Mutating a minibinder against 3-oxoacyl-ACP synthase

The target is 3-oxoacyl-ACP synthase from Weeksellaceae.

Target sequence: MTKVEIKNEQVWLNNELYFEDSSGDFEIFCKNFFKSFEIDYPKFYKMDHQSKLAFLAAEILLKDENTLNENQDIALVFANRNSSLESDLKHQQSIQSADEIFPSPAVFVYTLANICLGEVSIRHQLKTENAFFISENFNEEQLKKYANYLIQKNKAKKVVLAWIDYLQGDYEAKMYLID

Starting binder: MKLIKSKYDKEKGLSFYKFEDGDEEISAVYRDGVPNSITFSDDALEFLEEVGDPGEFDEFLQEVKEIIYEEVRKR

Computed backbone of the complex, before any changes:
């Protein structure tokens, strides 16, 4: 079982430090880490914070799965605590202003909790059934039971089980590849 | 299982659903234009803990998805 964690400007692969940045800025950390892949994927720069986290974690987690050359039977089971709270706060402020509703459709598309799942699905050509859950805690032991069920019933060959959370500079990504 | 409430916010491309299964209420959100774009409330994970059977849980999720996708297809 492969494990990736991203927090505190550090990336851990199977509990070993994989990448580190000391900028103190989340956007700079993500940009520097993304550049380390040396890939041509300009859509990354337009992603919201949760989507950047999920994308970066999945690039490491799935690096040996050949997802870019072949359709792999990998399901995505994602969860987080904060859903779209940051985006909901911005939307509420926009409505309270006499001047305007928040005008950027791209921000609304990328601010929902399940968008990060969609970005990973698109990047890795994953078309297997997916689910996204909002929960107070990463109930990873129960979600692992569900992931094992999907594999046992041949609904997927592998499962990415992920916690992807971001709110106002506090963030955490934790991903498992279950087979 | 029974759909008891739905709402479509066309400007955001969001659909909100509330389902009932016995004493349980489960909320779900669908986003236009994003494949496999259904988010479930934490009530869904409470349901999994209570039933303890991932097969029963999966059947519930698939039924919810089928109802949502059929409604979306009719738009």
């Amino acid at each position: 079982m492969t494990k990736v964690e991203i927090k505190n400007e550090q990336v851990w692969l199977n509990n070993e430090l994989y990448f580190e940045d000391s900028s103190g800025d989340f956007e700079i950390f993500c940009k520097n880490f993304f550049k380390s892949f040396e890939i041509d994927y300009p859509k990354f720069y337009k992603m919201d914070h949760q989507s950047k986290l999920a994308f970066l974690a999945a690039e490491i987690l799935l690096k040996d799965e050949n997802t870019l050359n072949e359709n792999q039977d990998i399901a995505l089971v994602f969860a987080n605590r904060n859903s779209s709270l940051e985006s909901d706060l911005k939307h509420q402020q926009s409505i309270q202003s006499a001047d305007e509703i928040f005008p950027s459709p791209a921000v609304f598309v990328y601010t929902l909790a399940n968008i990060c799942l969609g970005e990973v699905s698109i990047r890795h050509q994953l078309k297997t059934e997916n689910a996204f859950f909002i929960s107070e805690n990463f109930n990873e032991e129960q979600l692992k039971k569900y992931a094992n069920y999907l594999i046992q019933k041949n609904k997927a060959k592998k499962v990415v089980l992920a916690w992807i959370d971001y709110l106002q500079g506090d963030y955490e990504a934790k991903m498992y590849l279950i087979d | 299982m029974k759909l008891i409430k739905s709402k479509y916010d066309k400007e955001k491309g969001l659909s909100f659903y509330k389902f009932e299964d016995g004493d349980e209420e489960i909320s779900a959100v669908y986003r236009d234009g994003v494949p496999n774009s259904i988010t479930f409330s934490d009530d869904a994970l409470e349901f999994l803990e209570e039933v303890g059977d991932p097969g029963e849980f999966d059947e519930f999720l698939q039924e919810v998805k089928e109802i949502i996708y059929e409604e979306v297809r009719k738009r």

All structures and binding effects here come from prediction, not from laboratory tests.

Does the mutant with Lys12 to Ser, Arg31 to Val and Ile38 to Ser retain less affinity than the starting binder?

Result: Yes, it is predicted to retain less. Arg31 rests against the target's Ile115, whereas the shorter valine only grazes target Asn114, so lost reach may contribute. Position 38 makes faint contact either way, and loop position 12 makes no lasting contact. The starting binder remains the parent sequence, the best design so far.

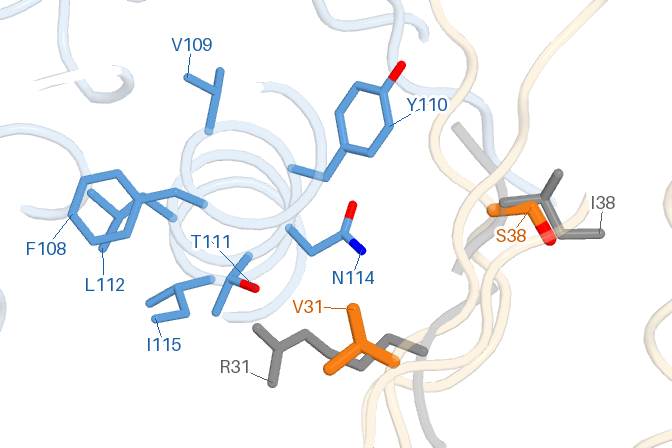
Arg31 to Val and Ile38 to Ser near target Asn114 and Ile115, with old side chains gray, new ones orange and target residues blue. These views use one predicted model apiece and draw its polar contacts as dashes; only those that persist from model to model count as bonds in the text.

Do Lys12 to Leu, Phe40 to Leu and Phe57 to Lys impair binding?

Result: Yes, predicted binding is severely impaired, and no reliable complex emerges. In the parent sequence, strand residue Phe40 and helix residue Phe57 both lie against target Phe133, and Phe57 also meets target Tyr146. Removing two rings and adding a charge plausibly disrupts this aromatic cluster.

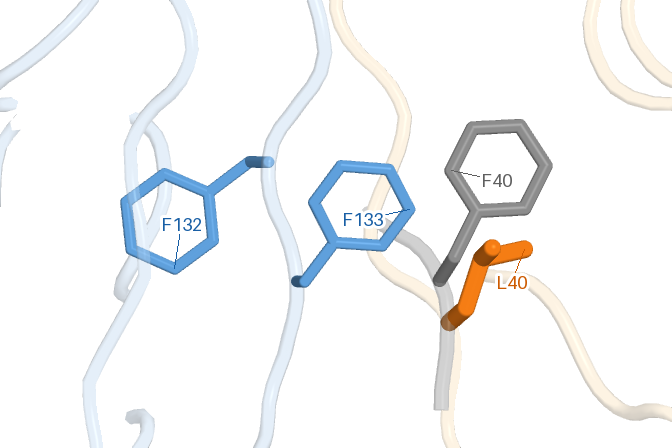
Phe40 to Leu, overlaid on the earlier pose beside target Phe132 and Phe133.

Are Leu14 to Phe, Asp42 to Asn and Leu48 to Asp tolerated without loss of affinity?

Result: No, predicted affinity drops. The binder shifts, and position 14 moves from target Leu112 to Thr111. In the first helix, position 42 loses its backbone hydrogen bond to target Ile134, while Asp48 replaces packing against target Gln142 with a backbone hydrogen bond. Neighboring Ala44 also leaves target Phe133, so this helix may sit less snugly.

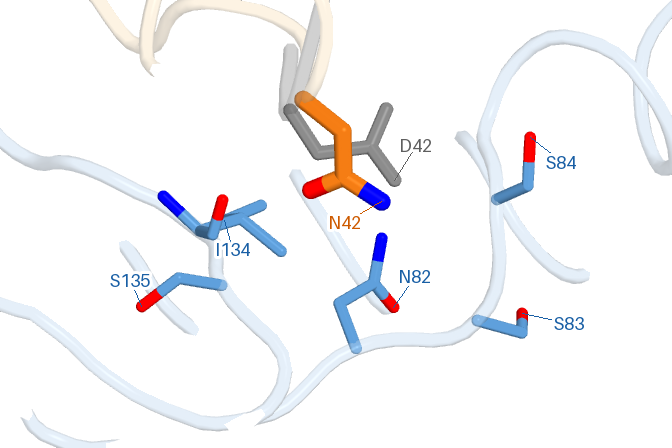
Asp42 to Asn near target Ile134 and Ser135, with the old binder overlaid on the new pose.

What's the binding verdict on Leu45 to Ile, Phe57 to Leu and Gln62 to Ala?

Result: Unfavorable, with weaker modelled binding. In a shifted pose, Ile45 keeps target Phe133 and adds Asn139. Leu57 still meets target Tyr146 but loses Phe133, and Ala62 cannot make glutamine's hydrogen bond to target Glu129. A phenyl ring at 57 may span the two target aromatics better than leucine can.

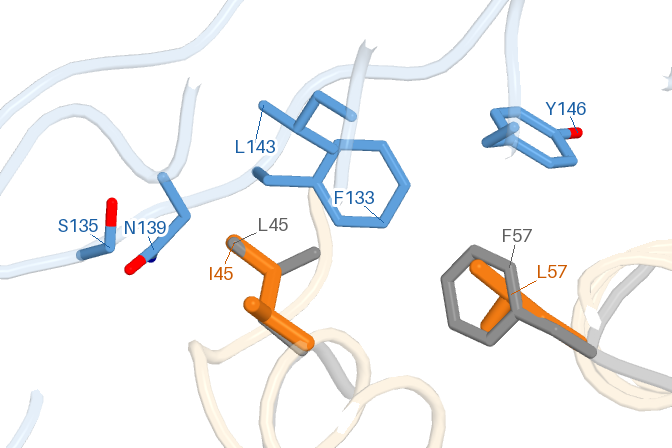
Leu45 to Ile and Phe57 to Leu near target Phe133, Asn139 and Tyr146, with the old binder overlaid on the new pose.

Does the mutant with Arg31 to Glu, Leu45 to Met and Asp58 to Ala match, exceed or fall short of the parent sequence?

Result: Its predicted binding falls short. Met45 extends beyond target Phe133 to Ser135, Asn139 and Leu143, but Glu31 hardly reaches target Ile115. On the second helix, Ala58 keeps some packing while giving up aspartate's hydrogen bond to target Tyr146 and salt bridge to Lys155. These losses could outweigh anything methionine offers.

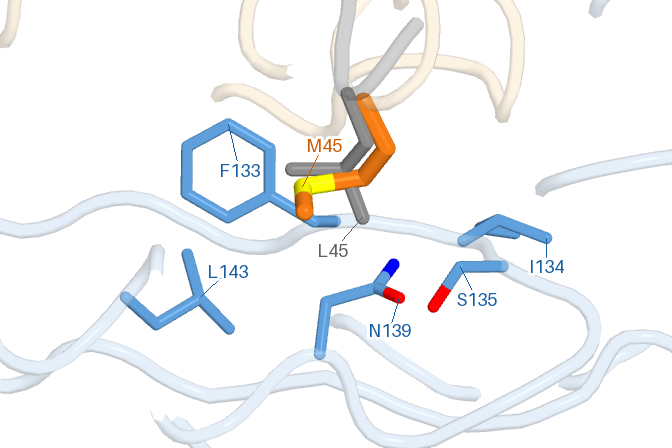
Leu45 to Met among target Phe133, Ser135, Asn139 and Leu143, with the old binder overlaid on the new pose.

Does combining Asn36 to Pro, Asp58 to Gln and Leu61 to Val leave the binder with less affinity?

Result: Yes, less is predicted. The binder repositions, with Pro36 making a backbone hydrogen bond to target Asn130. Gln58 hydrogen-bonds to target Glu129 and Tyr146 but lacks the charge for a salt bridge with Lys155. The smaller Val61 loses target Phe133 and only brushes Tyr146. Both helix changes could matter.

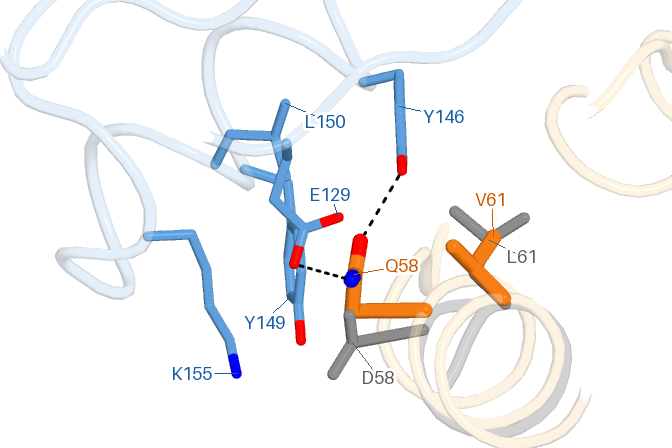
Asp58 to Gln and Leu61 to Val near target Glu129, Tyr146 and Lys155, with the old binder overlaid on the new pose.

Do Thr39 to Asp and Phe40 to Tyr impair binding?

Result: Yes, computed binding suffers. Tyr40 preserves the backbone hydrogen bonds to the target's strand at Phe132 and Ile134, and adds contact with Ala131. Asp39 still hydrogen-bonds to target Asn114 but loses threonine's packing on Ile134. A carboxylate may suit these greasy surroundings poorly, though it is not tested alone.

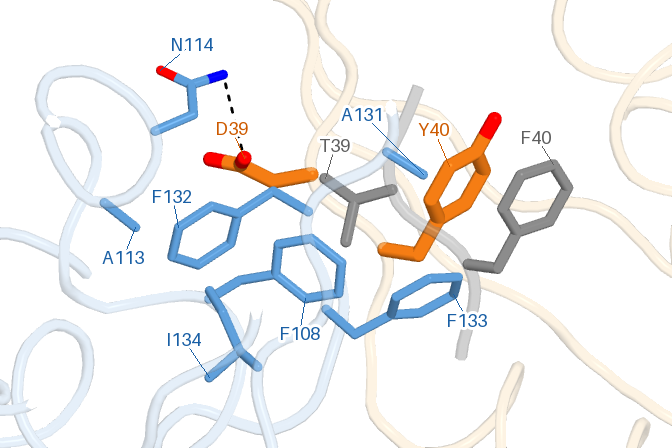
Thr39 to Asp and Phe40 to Tyr beside target Asn114 and Ala131 through Ile134.

Are Leu14 to Phe, Asp42 to Gly and Lys65 to Leu tolerated?

Result: Yes, with predicted affinity about unchanged. Phe14 again meets target Thr111, Gly42 loses the backbone bond to target Ile134, and Leu65 gives up the salt bridge to target Glu129. As the binder shifts, its Asn36 and Ser37 gain hydrogen bonds to target Asn130, perhaps compensating. The parent sequence stays.

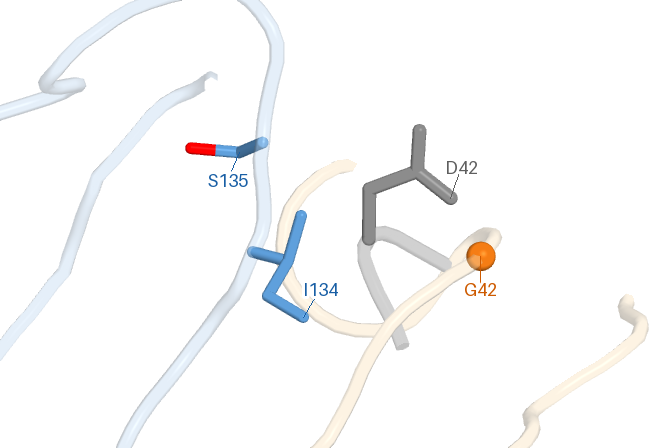
Asp42 to Gly beside target Ile134 and Ser135.

What's the verdict on Leu48 to Arg, Leu61 to Ile and Gln62 to Asn?

Result: Indifferent, with no real change in predicted binding, so these are not kept. Ile61 maintains contact with target Phe133 and Tyr146, suggesting that a leucine-sized hydrophobe suffices. Arg48 trades packing on target Gln142 for a backbone hydrogen bond, and Asn62 loses the bond to target Glu129.

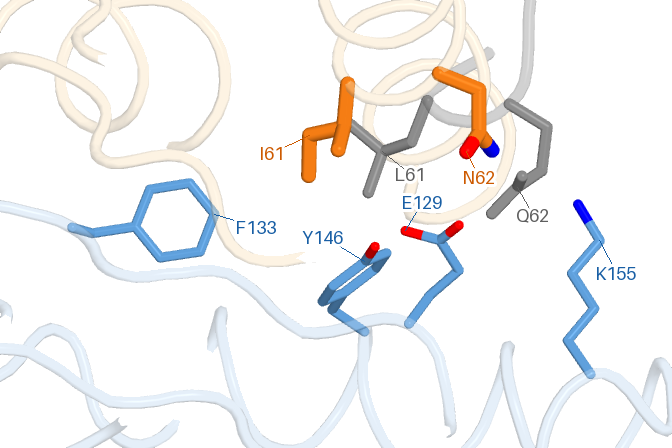
Leu61 to Ile and Gln62 to Asn near target Glu129, Phe133, Tyr146 and Lys155.

With Arg31 to Lys, Leu45 to Val and Gln62 to Arg, does the binder match, exceed or fall short of the parent sequence?

Result: It roughly matches it in predicted binding. Lys31, still long and positive, packs against target Leu112 instead of Ile115. Val45 keeps target Phe133 and adds Asn139. Arg62 sits near the like-charged target Lys155, with no evident net cost. The parent sequence is unchanged.

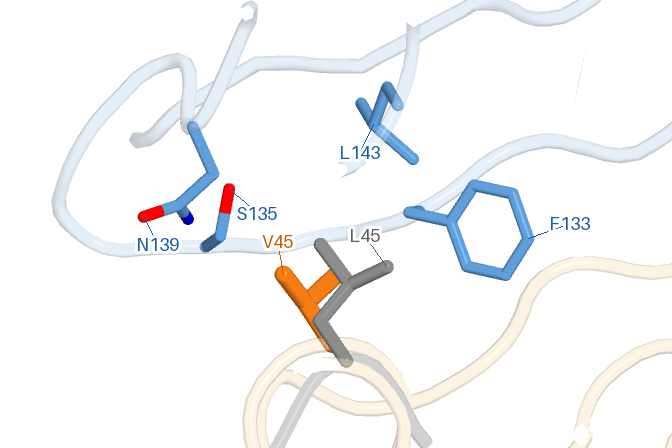
Leu45 to Val near target Phe133, Ser135, Asn139 and Leu143.

Does the mutant with Asp9 to Asn and Phe40 to Tyr retain less affinity?

Result: No, it is predicted to hold more, and it becomes the parent sequence. Asn9, on the first strand, now grazes target Phe108, while the binder's Lys5 and Phe16 gain contacts with target Phe102 and Pro103. Tyr40 again adds target Ala131. Since tyrosine also appears in a weaker mutant, removing the charge at 9 may be what helps, perhaps letting the sheet approach this hydrophobic region.

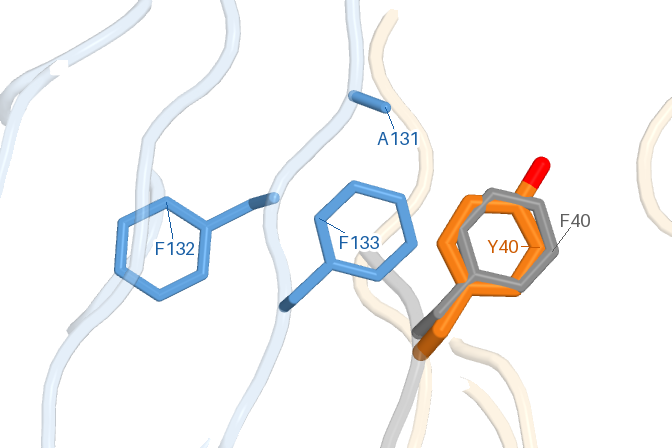
Phe40 to Tyr beside target Ala131, Phe132 and Phe133, with the old binder overlaid on the new pose.

Do Val34 to Leu, Tyr40 to Phe and Lys65 to Arg impair binding?

Result: No, predicted binding improves, and this mutant is carried forward. The longer Leu34 reaches from its loop to target Gly118, where valine had no lasting contact. Arg65 keeps the salt bridge to target Glu129 and restores a hydrogen bond to the backbone of Asn130. Phe40 makes the same contacts as tyrosine, so the hydroxyl appears dispensable.

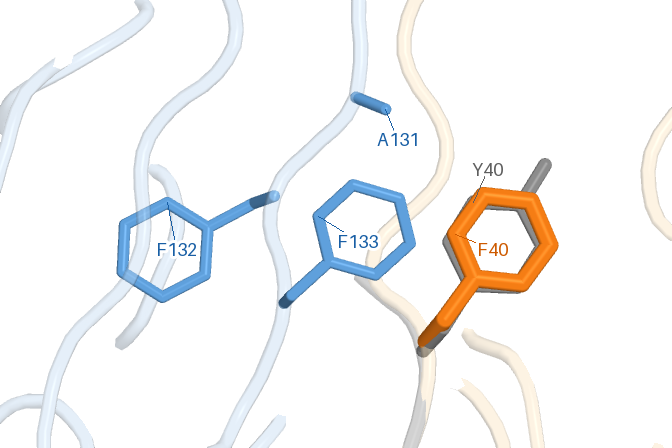
Tyr40 to Phe beside target Ala131, Phe132 and Phe133.

Are Ile38 to Lys, Leu45 to Phe and Phe57 to Gly tolerated?

Result: No, predicted affinity falls sharply, with no dependable binding pose. In the parent sequence, Ile38 pairs its backbone with target Phe132, Leu45 contacts target Phe133 and Leu143, and Phe57 bridges target Phe133 and Tyr146. Glycine removes that bridge and may loosen the helix, while lysine and the bulky new ring could further disturb packing.

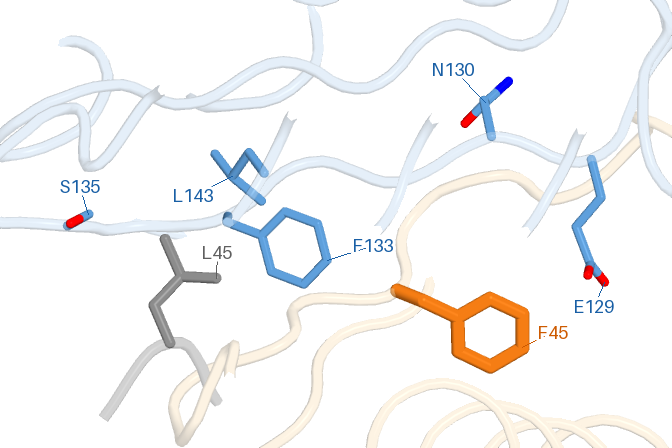
Leu45 to Phe, overlaid on the earlier pose near target Phe133, Ser135 and Leu143.

What's the binding verdict on Asn36 to Leu, Phe40 to Pro and Gln62 to Tyr?

Result: Strongly unfavorable, as the prediction finds no convincing complex. The parent sequence's Asn36 hydrogen-bonds to target Lys127 and Asn130, and its Gln62 to target Glu129. Proline at 40 is the leading suspect, because it removes both the aromatic ring and the backbone NH used in pairing with the target's strand.

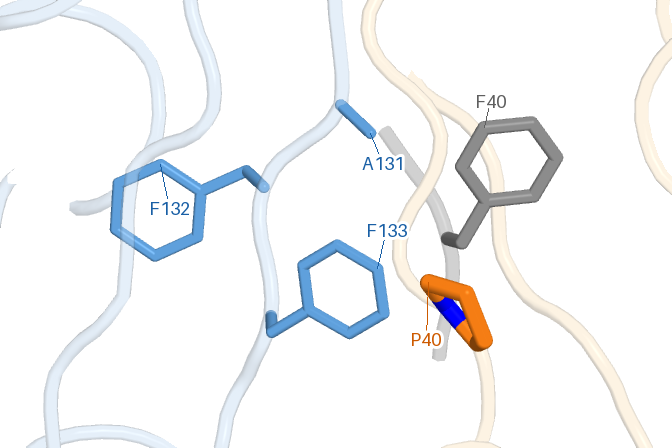
Phe40 to Pro beside target Ala131, Phe132 and Phe133.

Does the mutant with Leu14 to Val, Asn36 to Arg and Leu45 to Met match, exceed or fall short of the parent sequence?

Result: Its predicted binding exceeds it, and all three mutations are kept. Val14 contacts target Phe102 instead of Thr111. Arg36 drops the bond to target Lys127 but keeps a backbone bond to Asn130. Flexible Met45 adds target Ser135 and Asn139 to leucine's contacts, this time with Arg31 and Asp58 intact. That fuller fit may help, though no mutant isolates it.

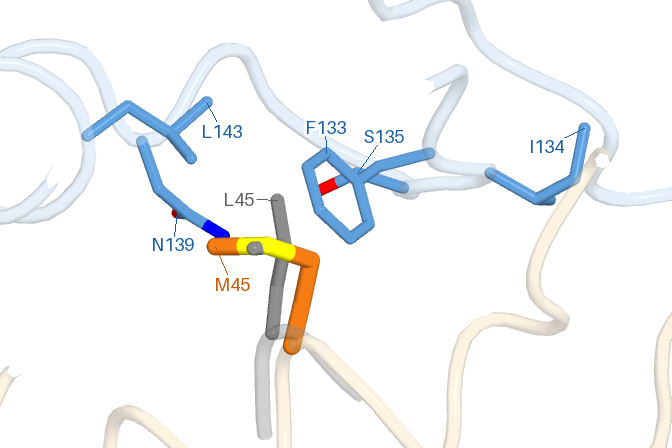
Leu45 to Met among target Phe133, Ser135, Asn139 and Leu143.

This mutant is the best overall, with a confidently modelled interface and far better predicted binding than the start. It carries Asp9 to Asn, Leu14 to Val, Val34 to Leu, Asn36 to Arg, Leu45 to Met and Lys65 to Arg.

Final binder: MKLIKSKYNKEKGVSFYKFEDGDEEISAVYRDGLPRSITFSDDAMEFLEEVGDPGEFDEFLQEVREIIYEEVRKR

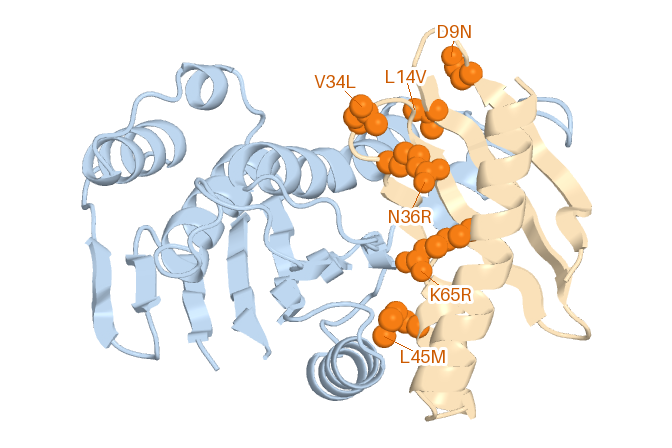
The final complex, with the target pale blue, the binder pale orange and side chains that differ from the start as orange spheres.

For this target, the predictions favor a binder strand that pairs with target Phe132 and Ile134 through positions 38 and 40, with Thr39 hydrogen-bonding to target Asn114. They favor hydrophobic cover for target Phe133 and Tyr146: aromatic rings at binder positions 40 and 57, leucine or isoleucine at 61, and an aliphatic chain such as methionine at 45.

Around that core, the favored designs pair Asp58 with target Tyr146 and Lys155, and keep a long, positive side chain at 31. The best also places Arg65 against target Glu129, and neutral Asn9 and Val14 against target Phe102. Binder positions 42, 48 and 62 look more forgiving. Although mutations were always tested in combination, the predictions argue against proline at 40, aspartate at 39, shrinking 61, or losing the ring at 57 or the negative charge at 58.